The target is an ATP synthase F1 complex delta/epsilon subunit N-terminal domain-containing protein from the Parcubacteria group.

Target sequence: MLRLIVAQVDKTLFEGEITQVTCPGEMGDLTVLSHHAPLVTPLRAGELKIVDHEGVETYIKVTGGILEVGSNTATILL

Starting nanobody, numbered sequentially along its chain: QVQLQESGGGLVQAGGSLRLSCAASGSTSSIYFMGWYRQAPGKEREFVAGINIYDIIAYADSVKGRFTISRDNAKNTVYLQMNSLKPEDTAVYYCAVSLEDDGKFGLFSIPGIAYWGQGTQVTVSS

Computed backbone of the complex, before any changes:
């Protein structure tokens, strides 16, 4: 299980428990699962793909941002 | 009050395609989310696909890769393009509207649906 927050300034676009998120990293797409090692990386323009426990896929278009992965958490600031 | 009008249902052979439309009228400025749910005989109504005012899109596992949701904001209308239809897609399809961003989940909180359409039958023959 991974807690994900996707936010802009003063606005949360997504918050919840997920199984994975795939992000457009500078070096290529990056998929974060639970127990992922800590990292902070910039994101390029592209699309987030979020998958929950039921297999529901959520898509969020982004023009850039910062991904921060911590202890079973991921925060994406757009 | 929001009124929802579905169209585009029908009978189609497996492997075929249909395009559903849902037009919203009335007090449409408060609409946060529009989407599609379906109910097959003897089953509970289930989420299919949805889109919110930020163009965040979600699909249920059973339809991803086959169905595409889109929106025409000028007409307060959403479309569901259904490709590669299977007999298990047979159901009554309901348009649904939410008026609130509940902050944490945004898109798919079923208790948050404020208005439902009358439903349109989709039947996929084998």
């Amino acid at each position: 299980m991974l807690r994900l927050i996707v936010a802009q300034v003063d606005k949360t676009l997504f918050e919840g428990e997920i199984t994975q998120v795939t992000c457009p990293g500078e070096m290529g797409d990056l998929t974060v699962l639970s127990h992922h090692a800590p990292l902070v990386t910039p994101l390029r323009a592209g699309e987030l793909k979020i998958v929950d426990h039921e297999g529901v896929e959520t898509y969020i278009k982004v023009t850039g941002g910062i991904l921060e992965v911590g202890s079973n958490t991921a925060t994406i600031l757009l | 009050q929001v009124q929802l009008q579905e169209s585009g249902g029908g009978l189609v052979q497996a492997g075929g395609s249909l395009r559903l439309s849902c037009a919203a009228s009335g007090s449409t400025s408060s609409i946060y989310f529009m989407g599609w749910y379906r109910q097959a005989p003897g089953k509970e109504r289930e989420f299919v696909a949805g889109i919110n005012i930020y163009d965040i899109i979600a699909y249920a596992d059973s339809v991803k890769g086959r169905f595409t949701i889109s929106r025409d904001n000028a007409k307060n209308t959403v479309y569901l393009q259904m490709n590669s239809l299977k007999p298990e897609d047979t159901a009554v399809y309901y348009c649904a509207v939410s008026l609130e961003d509940d902050g944490k989940f945004g898109l798919f909180s079923i208790p948050g649906i404020a208005y439902w359409g009358q439903g349109t039958q989709v039947t996929v023959s084998s």

Nothing here is measured: the structures are predictions, and every binding outcome is inferred from them.

The first candidate mutates the binder from Y to Q at position 59 and G to L at position 103. It is a poorer predicted binder, so the starting nanobody remains the working design. In CDR2, Q59 keeps the backbone hydrogen bond with target E57 but loses the ring's packing against target Y59. In CDR3, L103 reaches target R3 and T12, while the pose shifts, binder A58 leaves target T58, and binder D61 nears the like-charged target E57. These costs may outweigh the new contacts.

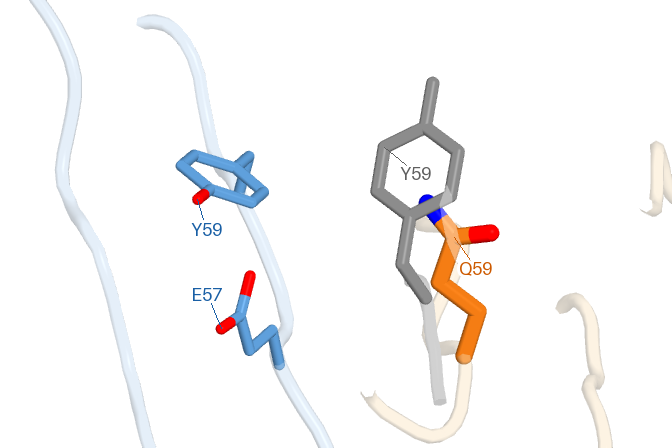
Y to Q at binder position 59 beside target E57 and Y59, with the old side chain gray, the new one orange and target residues blue. Only one of the repeated predictions is pictured each time, with dashes for its possible hydrogen bonds; the text counts only contacts that most of the models share.

Next come K to R at position 104 and F to Y at position 105. Predicted affinity is about the same, and neither is kept. R104 only grazes target E15 and G16, as the lysine does. Y105 trades a faint contact with target E15 for packing against L13 and F14 and a hydrogen bond to the L13 backbone, with no evident benefit.

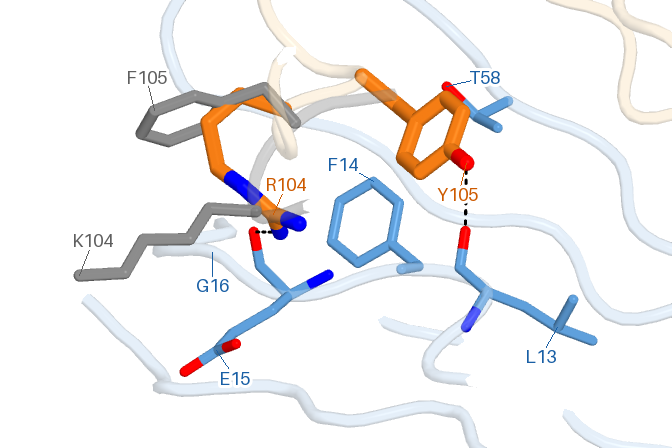
K to R at position 104 and F to Y at position 105, near target L13, F14, E15 and G16.

The pairing of F to N at position 105 with F to I at position 108 is predicted to be harmless, but brings no gain and is set aside. N105 forms a backbone hydrogen bond with target E15, and I108 gives up a marginal contact with target T58.

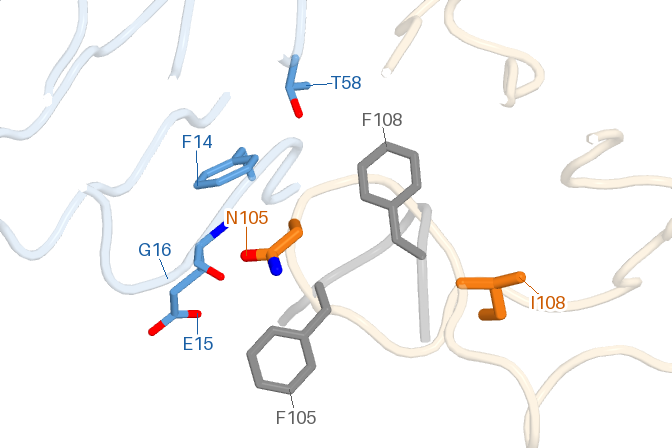
F to N at position 105 and F to I at position 108, with target F14, E15, G16 and T58.

With A to I at position 58 and F to Y at position 105, predicted affinity hardly moves, and the working design stands. I58 rests on target T58 as alanine does, so there seems to be room for a branched side chain. Y105 again meets target L13 and F14, and binder K64 adds a hydrogen bond to the backbone of target G55.

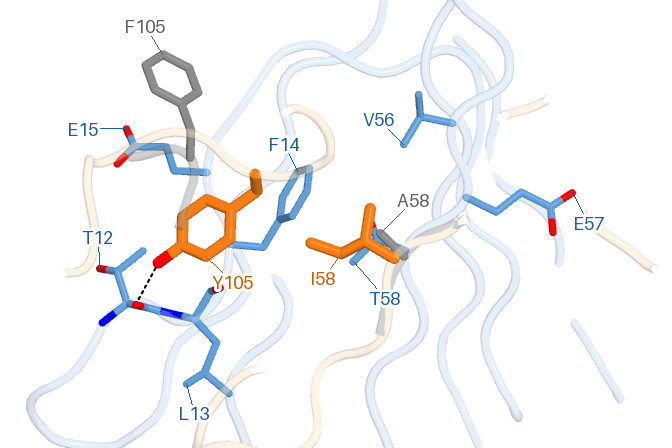
A to I at position 58 and F to Y at position 105, with target residues including L13, F14 and T58.

A candidate combining D to E at position 55, A to Y at position 58 and K to N at position 104 is a far poorer predicted binder and is dropped. It cannot be placed reliably on the target, so there are no new contacts to read. Binder D55 and K104 are peripheral in the working design, whereas A58 lies against target T58. Crowding by the tyrosine ring is plausible, though this mutation is not tested alone.

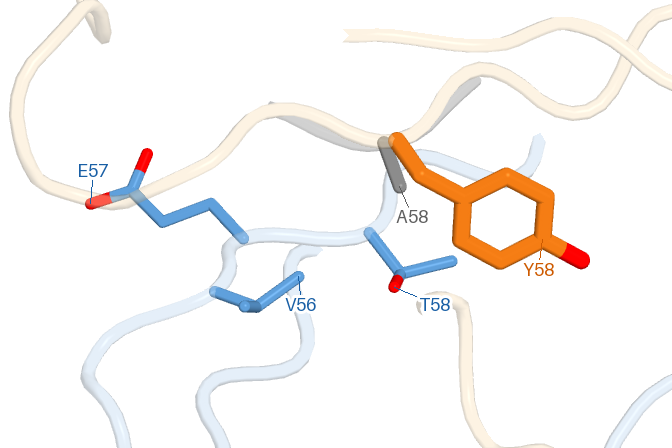
A to Y at position 58, with the variant laid onto the earlier pose beside target V56, E57 and T58.

Mutating I to Y at position 57 and P to S at position 111 gives a better predicted binder, and both enter the working design. Binder Y57 retains the backbone hydrogen bond with target Y59, now packs against that residue too, and hydrogen-bonds to target E47. An aromatic ring tipped with a hydroxyl seems well matched to these neighbours. Neither residue at 111 makes a lasting contact, so the structure points to position 57, although an indirect effect of the serine is possible.

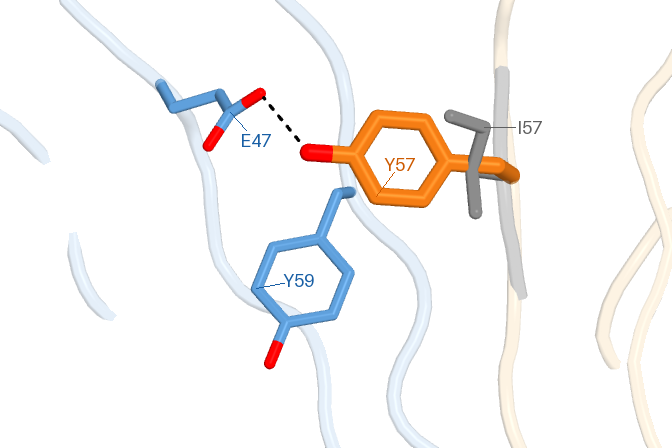
I to Y at binder position 57, beside target E47 and Y59.

The next candidate carries Y to I at position 57 and Y to F at position 59. Predicted affinity is lower, and both tyrosines stay. I57 loses the bond to target E47 and the packing against target Y59, while F59 preserves its position's contacts. This supports a role for binder Y57, without excluding a cost from the missing hydroxyl at 59.

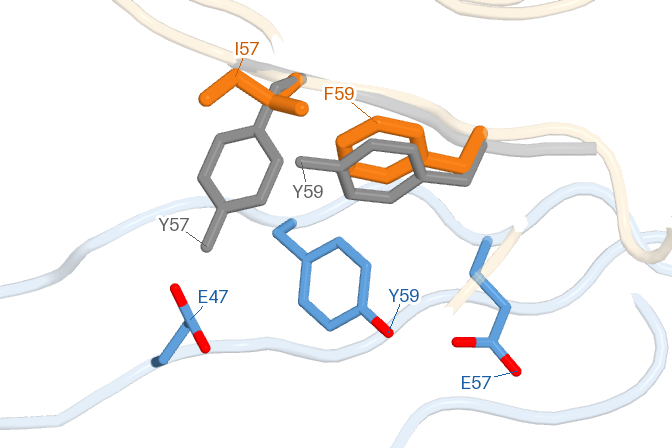
Y to I at position 57 and Y to F at position 59, with target E47, E57 and Y59.

In CDR3, K to H at position 104 and L to R at position 107 are together predicted to be helpful, and both are carried forward. Neither old residue holds a steady contact. R107 lies against target F14 and hydrogen-bonds to the E15 backbone, as suits a long side chain ending in hydrogen-bond donors, while H104 just brushes target E15. Binder F105 also gains packing against target T12 and E15 and a backbone bond with E15, suggesting that the loop settles along this strand.

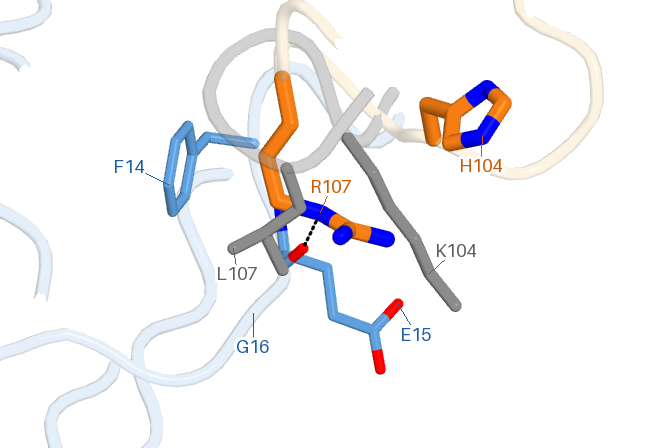
K to H at position 104 and L to R at position 107 near target F14, E15 and G16, with the old binder laid onto the new pose.

Together, D to V at position 55, I to V at position 56 and F to L at position 105 are predicted to be harmful and are not kept. Position 55 stays peripheral. The shorter binder V56 reaches target I60 but no longer L13. L105 holds target F14 but loses T12 and E15, backbone bond included, and binder R107 comes off F14. A new salt bridge from binder D101 to target K11 apparently fails to compensate.

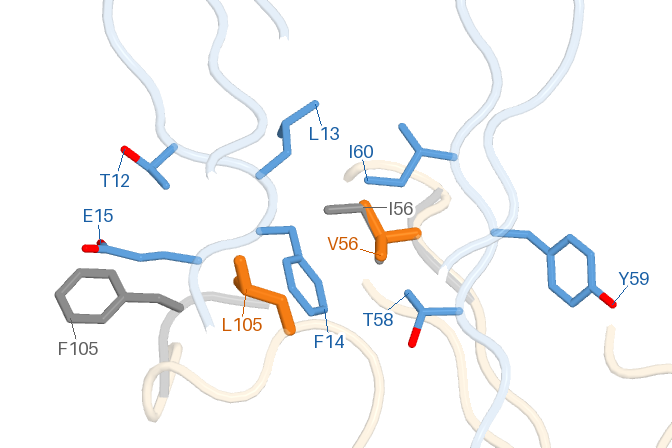
I to V at position 56 and F to L at position 105 near target T12 to E15 and I60, with the old binder laid onto the new pose.

With A to G at position 58 and R to Y at position 107, predicted affinity falls, so the working design is unchanged. Lacking a methyl group, G58 only skims target E57 and T58. Y107 still covers target F14, but the hydrogen bonds from binder positions 107 and 105 to the target E15 backbone disappear. Either mutation could account for the decline.

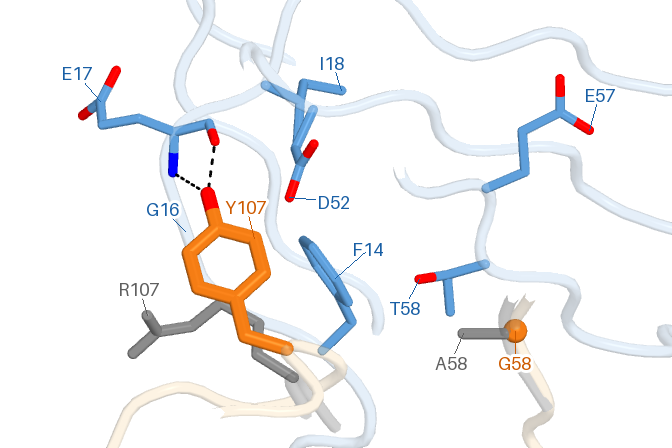
A to G at position 58 and R to Y at position 107, with target residues including F14, E57 and T58.

Another candidate has Y to F at position 59 and R to N at position 107. It is a poorer predicted binder and is discarded. This time F59 keeps only the backbone bond with target E57. The short N107 loses touch with the target, and binder F105 lets go of target T12 and E15. Binder H104, F105 and F108 find new packing on target E15, T58 and V56 respectively, which seems an inadequate substitute.

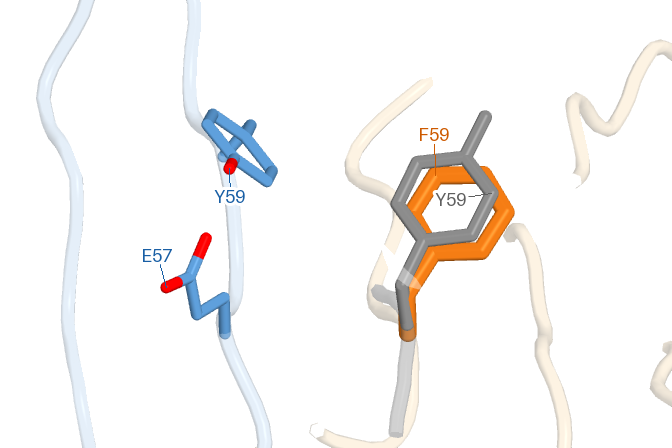
Y to F at binder position 59, beside target E57 and Y59.

Mutating Y to W at position 54, Y to A at position 59 and G to Y at position 106 makes predicted affinity much lower, and none is retained. W54 contacts target K11 and L13 just as tyrosine does. A59 keeps its backbone bond but cannot reach target Y59. Y106 hydrogen-bonds to the target L13 backbone, yet binder F105 loses target T12 and its bond with E15, and binder R107 loses F14. Disturbing both loops at once may explain the size of the drop.

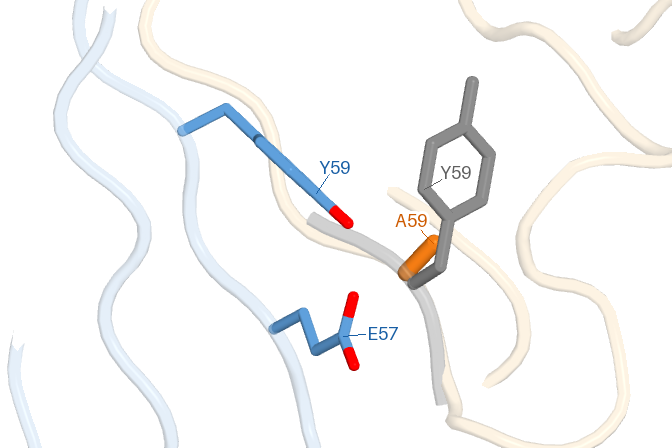
Y to A at binder position 59, beside target E57 and Y59.

The combination of D to L at position 55 and F to W at position 105 is predicted to be harmful and is left behind. L55 makes no stable contact. W105 packs against target L13, F14 and T58 and bonds to the L13 backbone, but gives up T12 and E15, while binder R107 again leaves target F14. The larger ring may win its contacts at the expense of the loop's arrangement.

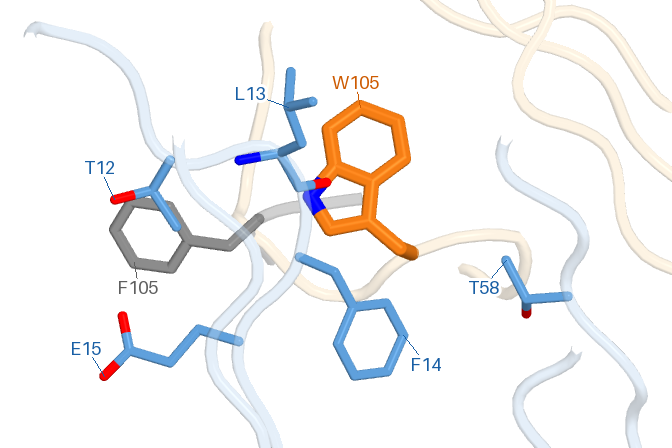
F to W at position 105 near target T12 to E15 and T58, with the old binder laid onto the new pose.

Next are Y to K at position 57, Y to M at position 59 and F to W at position 108. The result is a much poorer predicted binder, and the working design stays. K57 and M59 preserve the backbone bonds, but neither packs against target Y59, and the bond to target E47 is gone despite lysine's opposite charge. W108 merely grazes target V56. Binder A58, F105 and R107 also lose packing, although F105 picks up target L13. Backbone pairing alone appears insufficient.

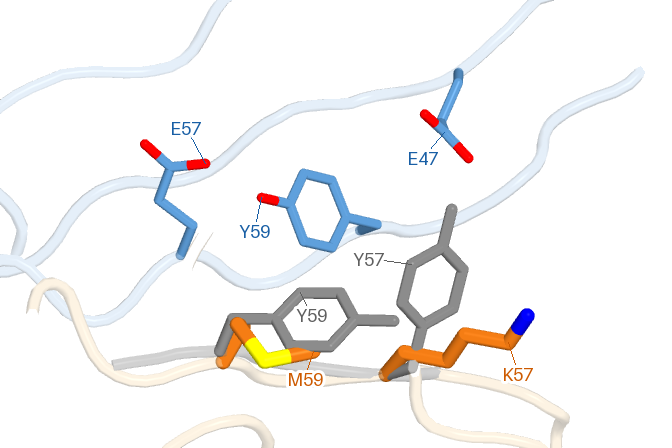
Y to K at position 57 and Y to M at position 59, with target E47, E57 and Y59.

A candidate with F to S at position 33, Y to D at position 54 and F to P at position 105 has higher predicted affinity and becomes the working design. Position 33, in CDR1, has no steady contact before or after. D54 replaces packing against target K11 with a salt bridge and still touches L13. P105 stops packing against target E15 but keeps the backbone bond with it, along with the T12 and F14 contacts. Charge pairing and a stiffer loop are both plausible contributors, but no mutation is isolated.

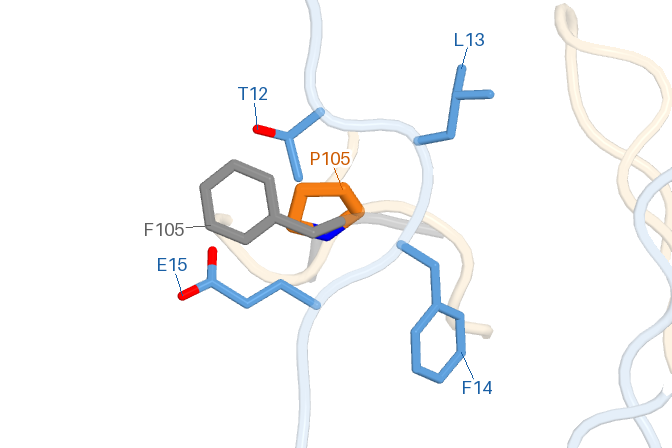
F to P at position 105, beside target T12, L13, F14 and E15.

Mutating D to S at position 54 and I to V at position 56 leaves predicted affinity essentially level, and the pair is not adopted. S54 hydrogen-bonds to target K11 in place of the salt bridge, and binder V56 keeps target I60. Both lose target L13, suggesting that this packing is dispensable here and that a neutral polar partner can serve K11.

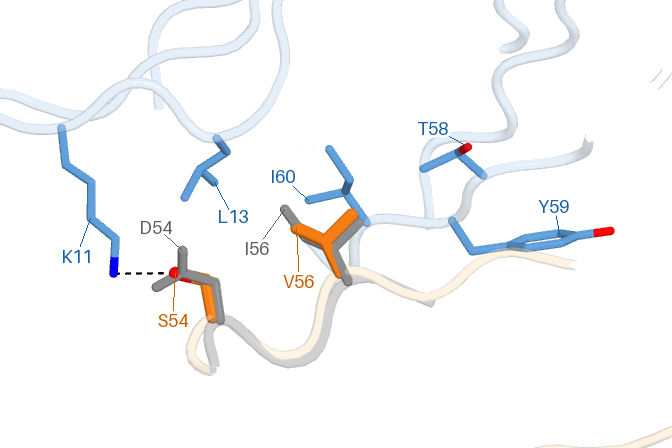
D to S at position 54 and I to V at position 56, with target residues including K11, L13 and I60.

The best design overall carries S33, D54, Y57, H104, P105, R107 and S111, and is a far better predicted binder than the starting nanobody, with a confidently modelled interface.

Final sequence: QVQLQESGGGLVQAGGSLRLSCAASGSTSSIYSMGWYRQAPGKEREFVAGINIDDIYAYADSVKGRFTISRDNAKNTVYLQMNSLKPEDTAVYYCAVSLEDDGHPGRFSISGIAYWGQGTQVTVSS

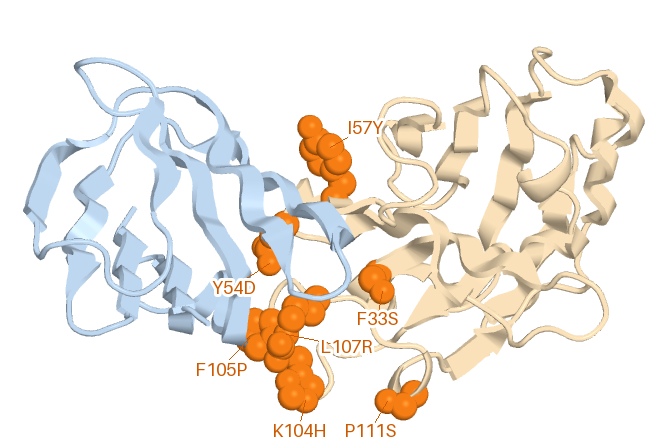
The whole final complex, with the target pale blue, the binder pale orange and side chains that differ from the start as orange spheres.

The predictions favor a binder that pairs its backbone with two stretches of target strand. In CDR2, binder positions 57 and 59 bond to target Y59 and E57, and tyrosine is preferred at both: the rings pack against target Y59, and binder Y57 also reaches target E47. Every candidate replacing binder Y59 fares worse, though always alongside other mutations. Binder position 58 suits alanine or isoleucine against target T58, position 56 an aliphatic side chain against target I60, and position 54 an acidic or small polar partner for target K11. In the framework, binder D61 rests on target G55, and binder K64 forms a salt bridge with target E57.

In CDR3, the predictions favor P105 and G106, which pair with the backbone of target E15 and L13, and R107 lying against target F14. Judging from combined mutations, they disfavor glycine or tyrosine at binder position 58, loss of either tyrosine at 57 or 59, leucine or tryptophan at 105, tyrosine at 106, and asparagine or tyrosine at 107. Extra contacts do not reliably raise predicted affinity, least of all when neighbouring residues lose theirs.